Side-chain changes in a minibinder against a Sphingobacterium lipocalin family protein

The binder covers a largely acidic surface of strands and loops on its target, a lipocalin family protein from Sphingobacterium. Aspartates and glutamates dominate this surface, with a few nonpolar side chains among them. All structures and outcomes described here are computed by structure prediction, and none has been measured in an experiment.

Target sequence: MMKKKHTIMGILMLAMIFGLNGCKEEKNGVEPEATLAGSWVFQSSIFDGVKENYGHSCSSKKDYVEFKSGGELNNVIYEEDCSEDVDKGTYSIDGDKVTLRSADIGTETYTFKISGKTLTMEQPGEVTTLVRK

Starting binder, 90 residues: GRKAYLTVRDGQVSFGPGREAVESMSLDGDEVSVRFRMRKPGSVTVRPAPQKTPPRPEILSYEVDDDDVVTAAARLLDPERPSRVQIRFN

Structure prediction before any mutation:
């Protein structure tokens, strides 16, 4: 059977992390809580004006994304039996934009904003909110 | 159950969140489709994602075969805006 080629380029992976969006704002300051590095738990997203809370499958563990200081990322999902499933990738920051790259994400660029323990990530039509772990 | 989304934005198709083995995705004209293998046996419900601005995508078909492969297809009724189809795992 012939291998089908994926024709997908796009916004997939933060939508796959549950629809990420952000505000237009540059990353500023050197406050410990003002940097993207660290782990962020998915909380909710707004798509075309409709908010949905993120549906964590494991009752005792929450899905999150980890941005490592060296430019690696882990997209961590817990199944219903709470087994861990990790998609590894990389990220890069350019002003208020972050570009994520992984097998599950492909290559996606988001406008992000950090306010306290809250991260928002934006694509056209969608804003996703995460909370520092 | 858990929800995943088939999203079309700027002519590009995405599917997630989750680590399902996506075998193919396509956008052919106004028709978007996905074929993927479920990580665990089960069923799915496919419907237009909640959104405020009509029209929503029209669900054309979906099924899960004996090998736990989901095939789902929808028609986009407004290609100028992002469109999203919800796949709920039961």
């Amino acid at each position: 059977m012939m291998k089908k080629k994926h024709t997908i380029m796009g916004i997939l992976m933060l939508a796959m992390i549950f629809g990420l969006n952000g505000c237009k704002e540059e990353k500023n300051g050197v406050e410990p809580e003002a940097t993207l590095a660290g782990s962020w738990v998915f909380q909710s997203s707004i798509f075309d004006g409709v908010k949905e809370n993120y549906g964590h499958s494991c009752s005792s563990k929450k899905d999150y994304v980890e941005f490592k200081s060296g430019g690696e990322l882990n997209n961590v999902i817990y199944e219903e039996d709470c087994s861990e499933d990790v998609d590894k990738g990389t990220y890069s920051i350019d002003g208020d934009k972050v570009t994520l790259r992984s097998a599950d994400i492909g290559t996606e660029t988001y406008t992000f904003k950090i306010s306290g323990k809250t991260l928002t990530m934006e694509q056209p039509g969608e804003v996703t909110t995460l909370v520092r772990k | 159950g858990r929800k995943a989304y088939l999203t079309v934005r700027d002519g590009q198709v995405s599917f997630g969140p989750g680590r399902e083995a996506v075998e193919s995705m396509s956008l052919d004209g106004d028709e978007v489709s996905v074929r993927f293998r479920m990580r665990k046996p089960g069923s799915v419900t496919v419907r237009p994602a909640p959104q405020k601005t009509p029209p929503r995508p029209e669900i054309l078909s979906y099924e899960v075969d004996d090998d736990d492969v989901v095939t789902a297809a929808a028609r986009l009724l407004d290609p100028e805006r992002p469109s999203r189809v919800q796949i709920r795992f039961n």

In the starting model, binder residues 50 to 53 run along target residues D48 to V50, while the binder's P82 and R84 rest against target F47. Binder R9 and R84 pair with target E126, and the binder's K3, R19 and R39 reach other carboxylates. Each candidate is made from, and compared with, the best design so far, called the working design.

1. Q51F underperforms the starting design in silico by a wide margin. Binder Q51 lies in a loop against target D48, and with phenylalanine there the complex can no longer be placed with confidence. An aromatic ring is plausibly a poor neighbour for a carboxylate, although there are no reliable new contacts to confirm this.

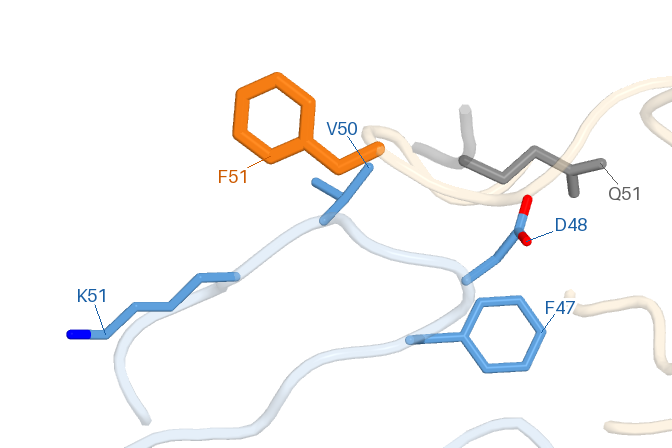
Q51F near target F47, D48 and V50, with the old side chain in gray, the new one in orange and target residues in blue. The close-ups each come from a single predicted structure, whose polar contacts are dashed; only those that persist from model to model count as bonds in the text.

2. Q51K also underperforms in silico, though less severely. Lysine might be expected to complement target D48, yet the placement of the binder again becomes uncertain. Opposite charge alone is evidently not enough to replace this glutamine, and the starting design is kept.

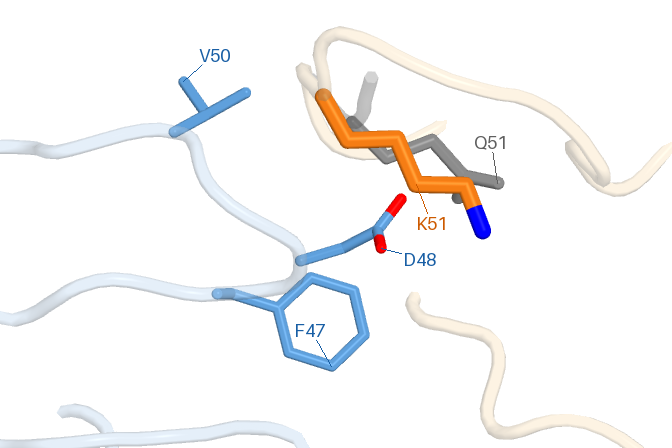
Q51K beside target F47, D48 and V50, with the variant laid onto the earlier pose.

3. With Q12K, the candidate outperforms the working design in silico and replaces it. Q12, in the binder's second strand, has no stable partner, whereas lysine forms a salt bridge with target E108 and a hydrogen bond to the backbone of T107. The binder repositions, and its R19 gains hydrogen bonds to the backbone of target N75 and D85. The benefit probably comes from bringing a positive charge within reach of an available carboxylate.

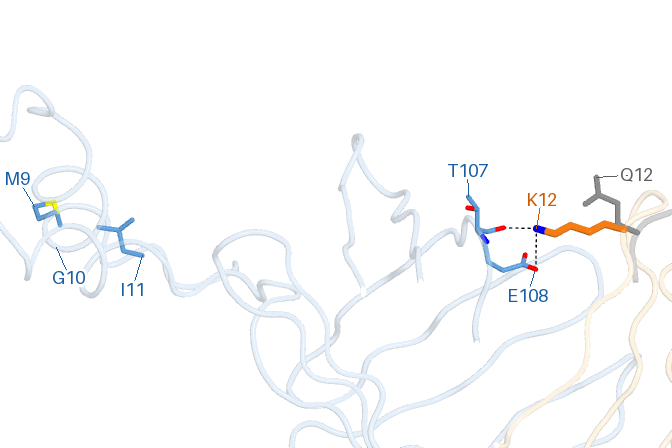
Q12K with target T107 and E108.

4. R81H underperforms in silico. The arginine in this binder loop only grazes target D48, and histidine makes no lasting contact. As the binder moves, its R19 settles against target D87, but K12 loses its salt bridge to E108. A long cationic side chain may therefore matter beside this acidic loop even when it makes little direct contact.

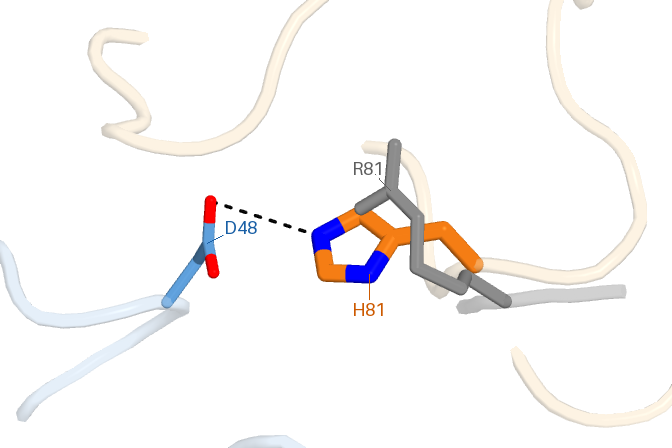
R81H and target D48.

5. For R81Y, the result is marked underperformance in silico. Tyrosine does rest against target D48 and hydrogen bonds to it, but in the altered pose binder R19 gives up its bonds to the backbone of N75 and D85. Both replacements of R81 remove a positive charge, which may cost more than the new local contact returns.

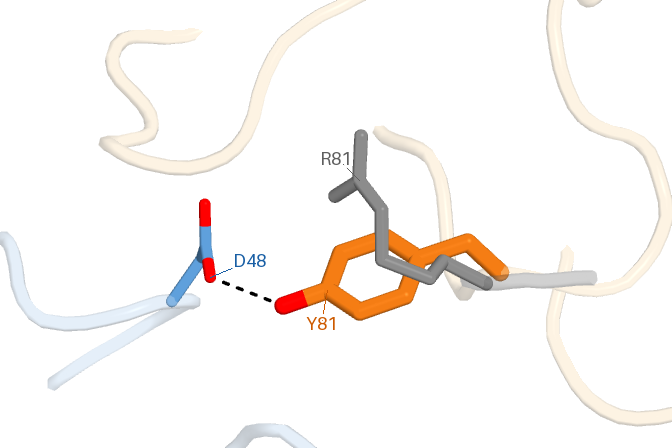
R81Y and target D48.

6. The candidate carrying R84F underperforms in silico. R84, in the binder's eighth strand, both lies against target F47 and forms a salt bridge with E126. Phenylalanine touches F47, G125 and E126 but cannot pair with a charge. Binder Y5 also trades its hydrogen bond with target E52 for contact with F47, while P82 leaves F47. Arginine seems to suit a site that calls for both packing and charge.

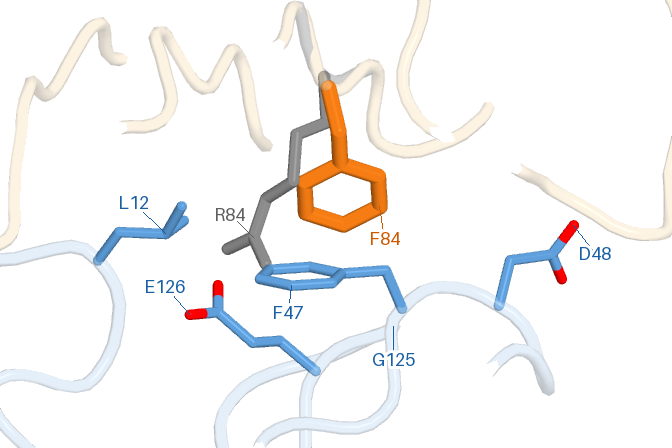
R84F among target F47, G125 and E126.

7. R19Y underperforms the working design in silico. From its binder loop, R19 forms salt bridges with target D85 and D104 and hydrogen bonds to the backbone of N75 and D85. Tyrosine instead lies along target D85 to D87 and bonds to the backbone of D87. A neutral ring probably cannot bridge the acidic groups as arginine does.

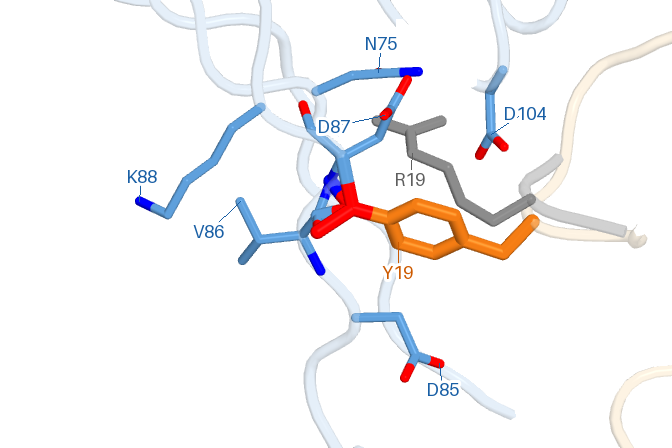
R19Y with target N75, D85, V86, D87 and D104.

8. P82Y underperforms heavily in silico. The proline sits in a binder loop against target F47, and the tyrosine variant yields no dependable model of the complex. The larger ring may not fit, or the loop may need the rigidity of proline. The contacts cannot distinguish these explanations.

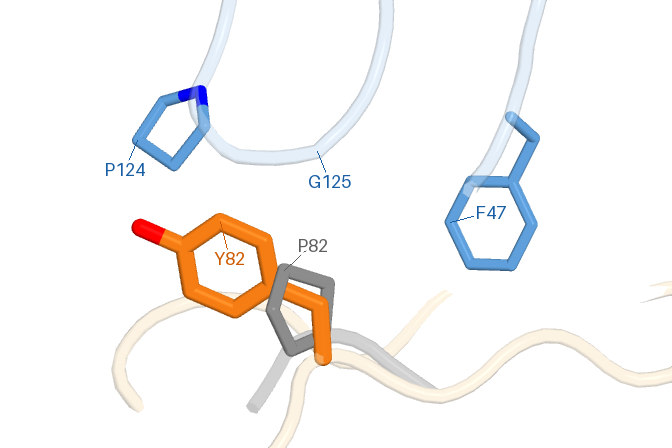
P82Y beside target F47, P124 and G125, with the variant laid onto the earlier pose.

9. Together, Y5D/D68N outperform the working design in silico, and both changes are carried forward. Position 5, in the binder's first strand, loses its hydrogen bond to target E52, while position 68, in the seventh, has no regular target contact before or after. In the adjusted pose, binder Q86 hydrogen bonds to E52 and R88 forms a salt bridge with it, although R19 loses its bonds to the backbone of N75 and D85. The new partners for E52 may explain the gain, but neither change can be credited alone.

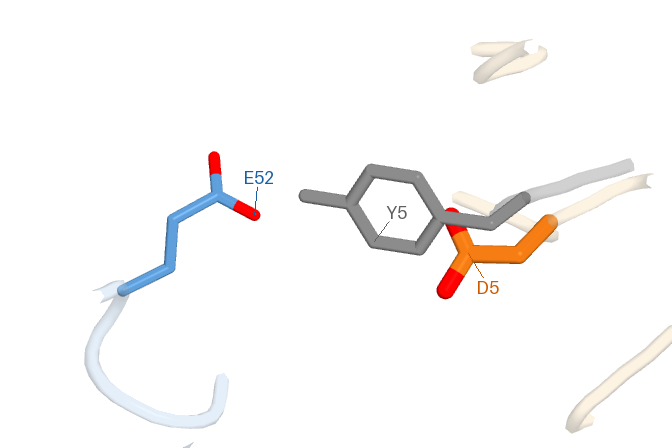
Y5D and target E52.

10. R9S strongly underperforms in silico. R9, in the binder's first strand, lies along target Q123 and P124, hydrogen bonds to Q123 and the backbone of P124, and pairs with E126. With serine, the prediction settles on no trustworthy arrangement. Serine has neither the reach nor the charge for these contacts, which suggests that R9 is an anchor.

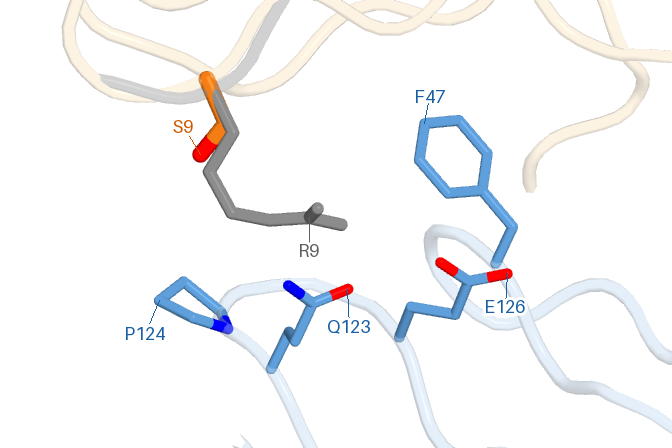
R9S near target Q123, P124 and E126, with the variant laid onto the earlier pose.

11. K12R/V13P performs on a par with the working design in silico and is not adopted. R12 only brushes target T107 and E108, where lysine was bonded to both, and neighbouring strand position 13 stays clear of the target. Binder R88 also loses its salt bridge to E52. The contacts do not explain why these losses cost so little.

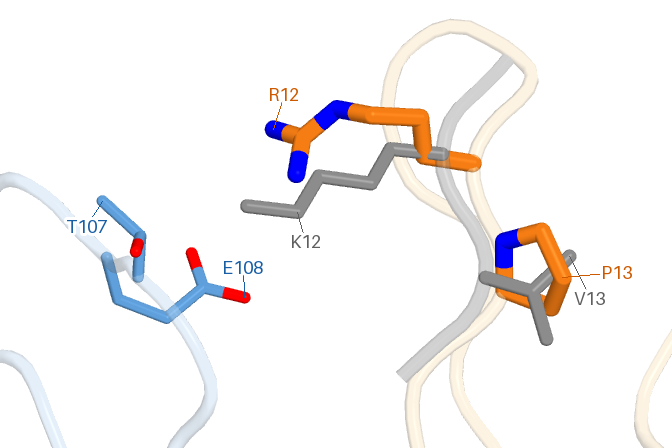
K12R/V13P with target T107 and E108.

12. E20K outperforms the working design in silico by a large margin and takes its place. The glutamate in this binder loop has no steady partner and is plausibly repelled by nearby aspartates. Lysine forms a salt bridge with target D85 and lies against A103 and D104, hydrogen bonding to both through its own backbone. The backbone of binder G18 and R19 now bonds to D104 as well, and binder S14 reaches E108. Reversing the charge appears to let the whole loop settle onto the target.

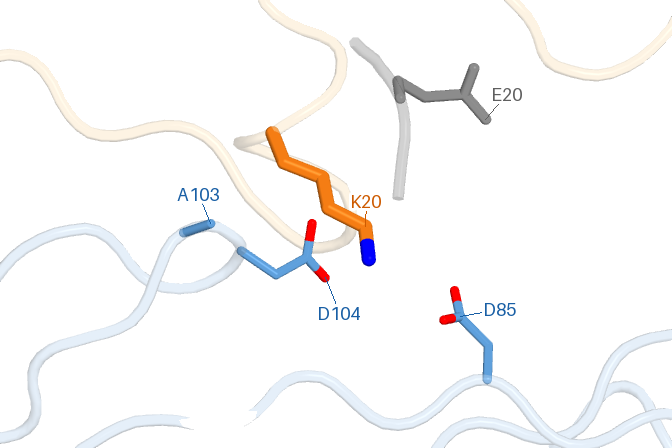
E20K with target D85, A103 and D104.

13. In silico, R19Q underperforms. By this stage binder R19 lies against target D104 and G106 and bonds to D104 through its backbone, whereas glutamine only skims N75, I77 and D104. The G18 bond to D104 and the R88 salt bridge to E52 also disappear. Although the lost bonds in this loop come from the backbone, the arginine side chain may help hold it in position.

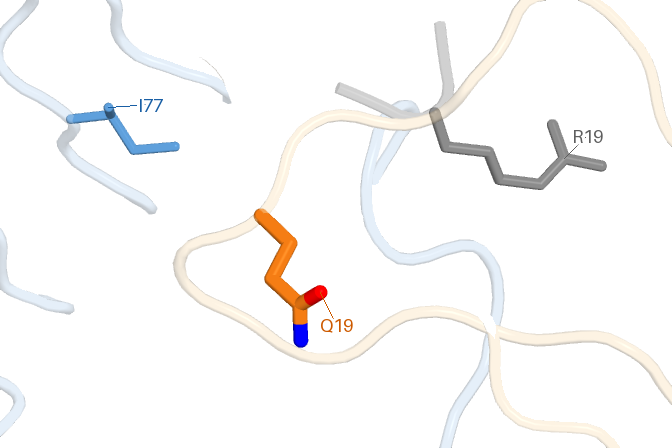
R19Q and target I77.

14. The pair K20F/Q86R underperforms in silico. R86, in the binder's eighth strand, turns a hydrogen bond with target E52 into a salt bridge, but F20 keeps none of the lysine's contacts. Binder R19 regains a salt bridge to D104, while the G18 bond to D104, the backbone pairing of R19 with D104 and the S14 bond to E108 are lost. Disruption of this loop is a likely cause, though the changes are not tested separately.

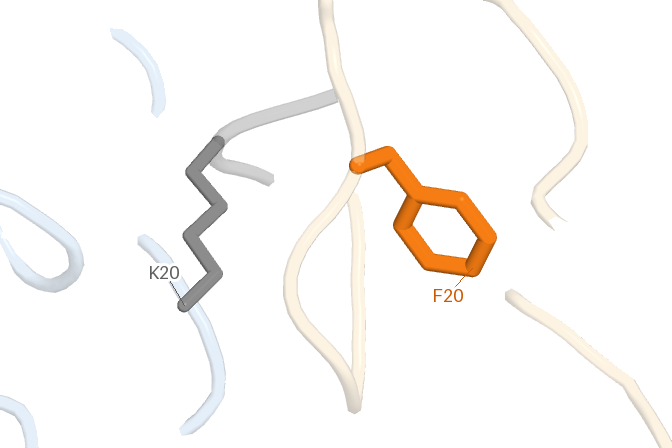
Close-up of K20F, with no target residue near enough to be drawn.

15. Q51R underperforms in silico. Arginine stays against target D48 and adds a salt bridge, but binder K52 and T53 each give up a backbone hydrogen bond to D48, and K20 loses its pairing with D85. Glutamine fares better than all the replacements tried here, perhaps because it leaves the neighbouring loop residues undisturbed.

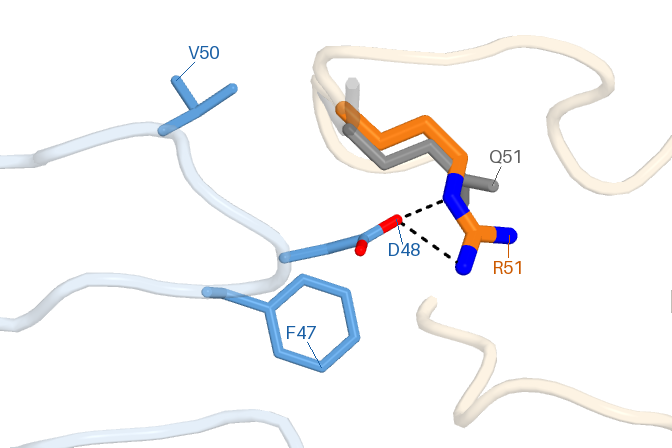
Q51R beside target F47, D48 and V50.

16. K20F/T53D underperforms substantially in silico. F20 again has no stable contact, and the binder's contacts from K12 and S14 to target E108 and from G18 to D104 are lost, although R19 picks up D85. T53 hydrogen bonds to target D48 through both side chain and backbone, while D53 makes no lasting contact, possibly because the like charges repel. The share of each change in the decline is unresolved.

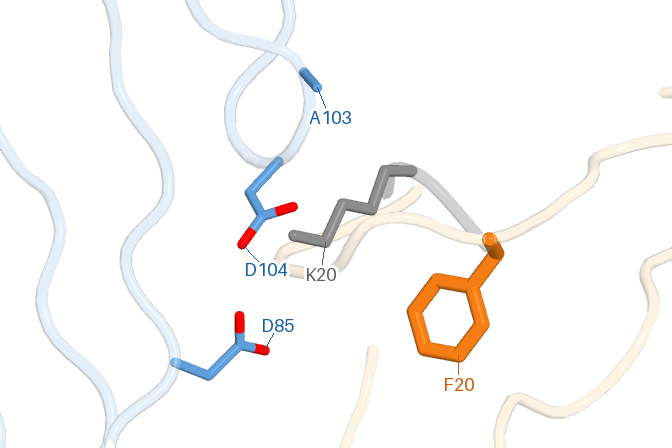
K20F with target D85, A103 and D104.

The best design overall is candidate 12, which carries Y5D/Q12K/E20K/D68N. It far outperforms the starting design in silico, and its interface is predicted with confidence.

Final binder: GRKADLTVRDGKVSFGPGRKAVESMSLDGDEVSVRFRMRKPGSVTVRPAPQKTPPRPEILSYEVDDDNVVTAAARLLDPERPSRVQIRFN

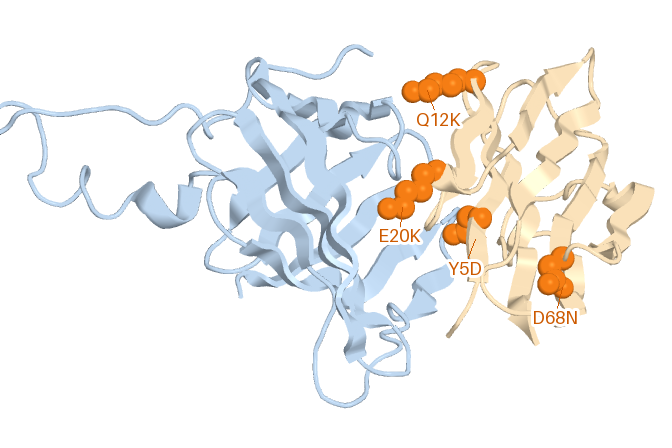
The final complex, with the target in pale blue, the binder in pale orange and the side chains that differ from the start as orange spheres.

Against this target, the predictions favor positive side chains placed at particular carboxylates. On the binder, these are arginine at 9 and 84 for target E126, lysine at 12 for E108, and lysine at 20 for D85, with R19 beside it holding the loop against D104. Binder R81 pairs with target D48, and Q86 and R88 serve E52. R39 and K40 meet target E79 and E80 in the final model, though neither is varied.

The predictions also favor keeping the binder's uncharged contacts, with proline at 82 against target F47, glutamine at 51 beside D48 and, less certainly, threonine at 53. They weigh against aromatic replacements at binder positions 19, 51, 81, 82 and 84, and probably 20, against serine at 9, and against an acidic residue at 20. Added positive charge is not favored everywhere: at 51, both lysine and arginine do worse than glutamine, even when a new salt bridge forms.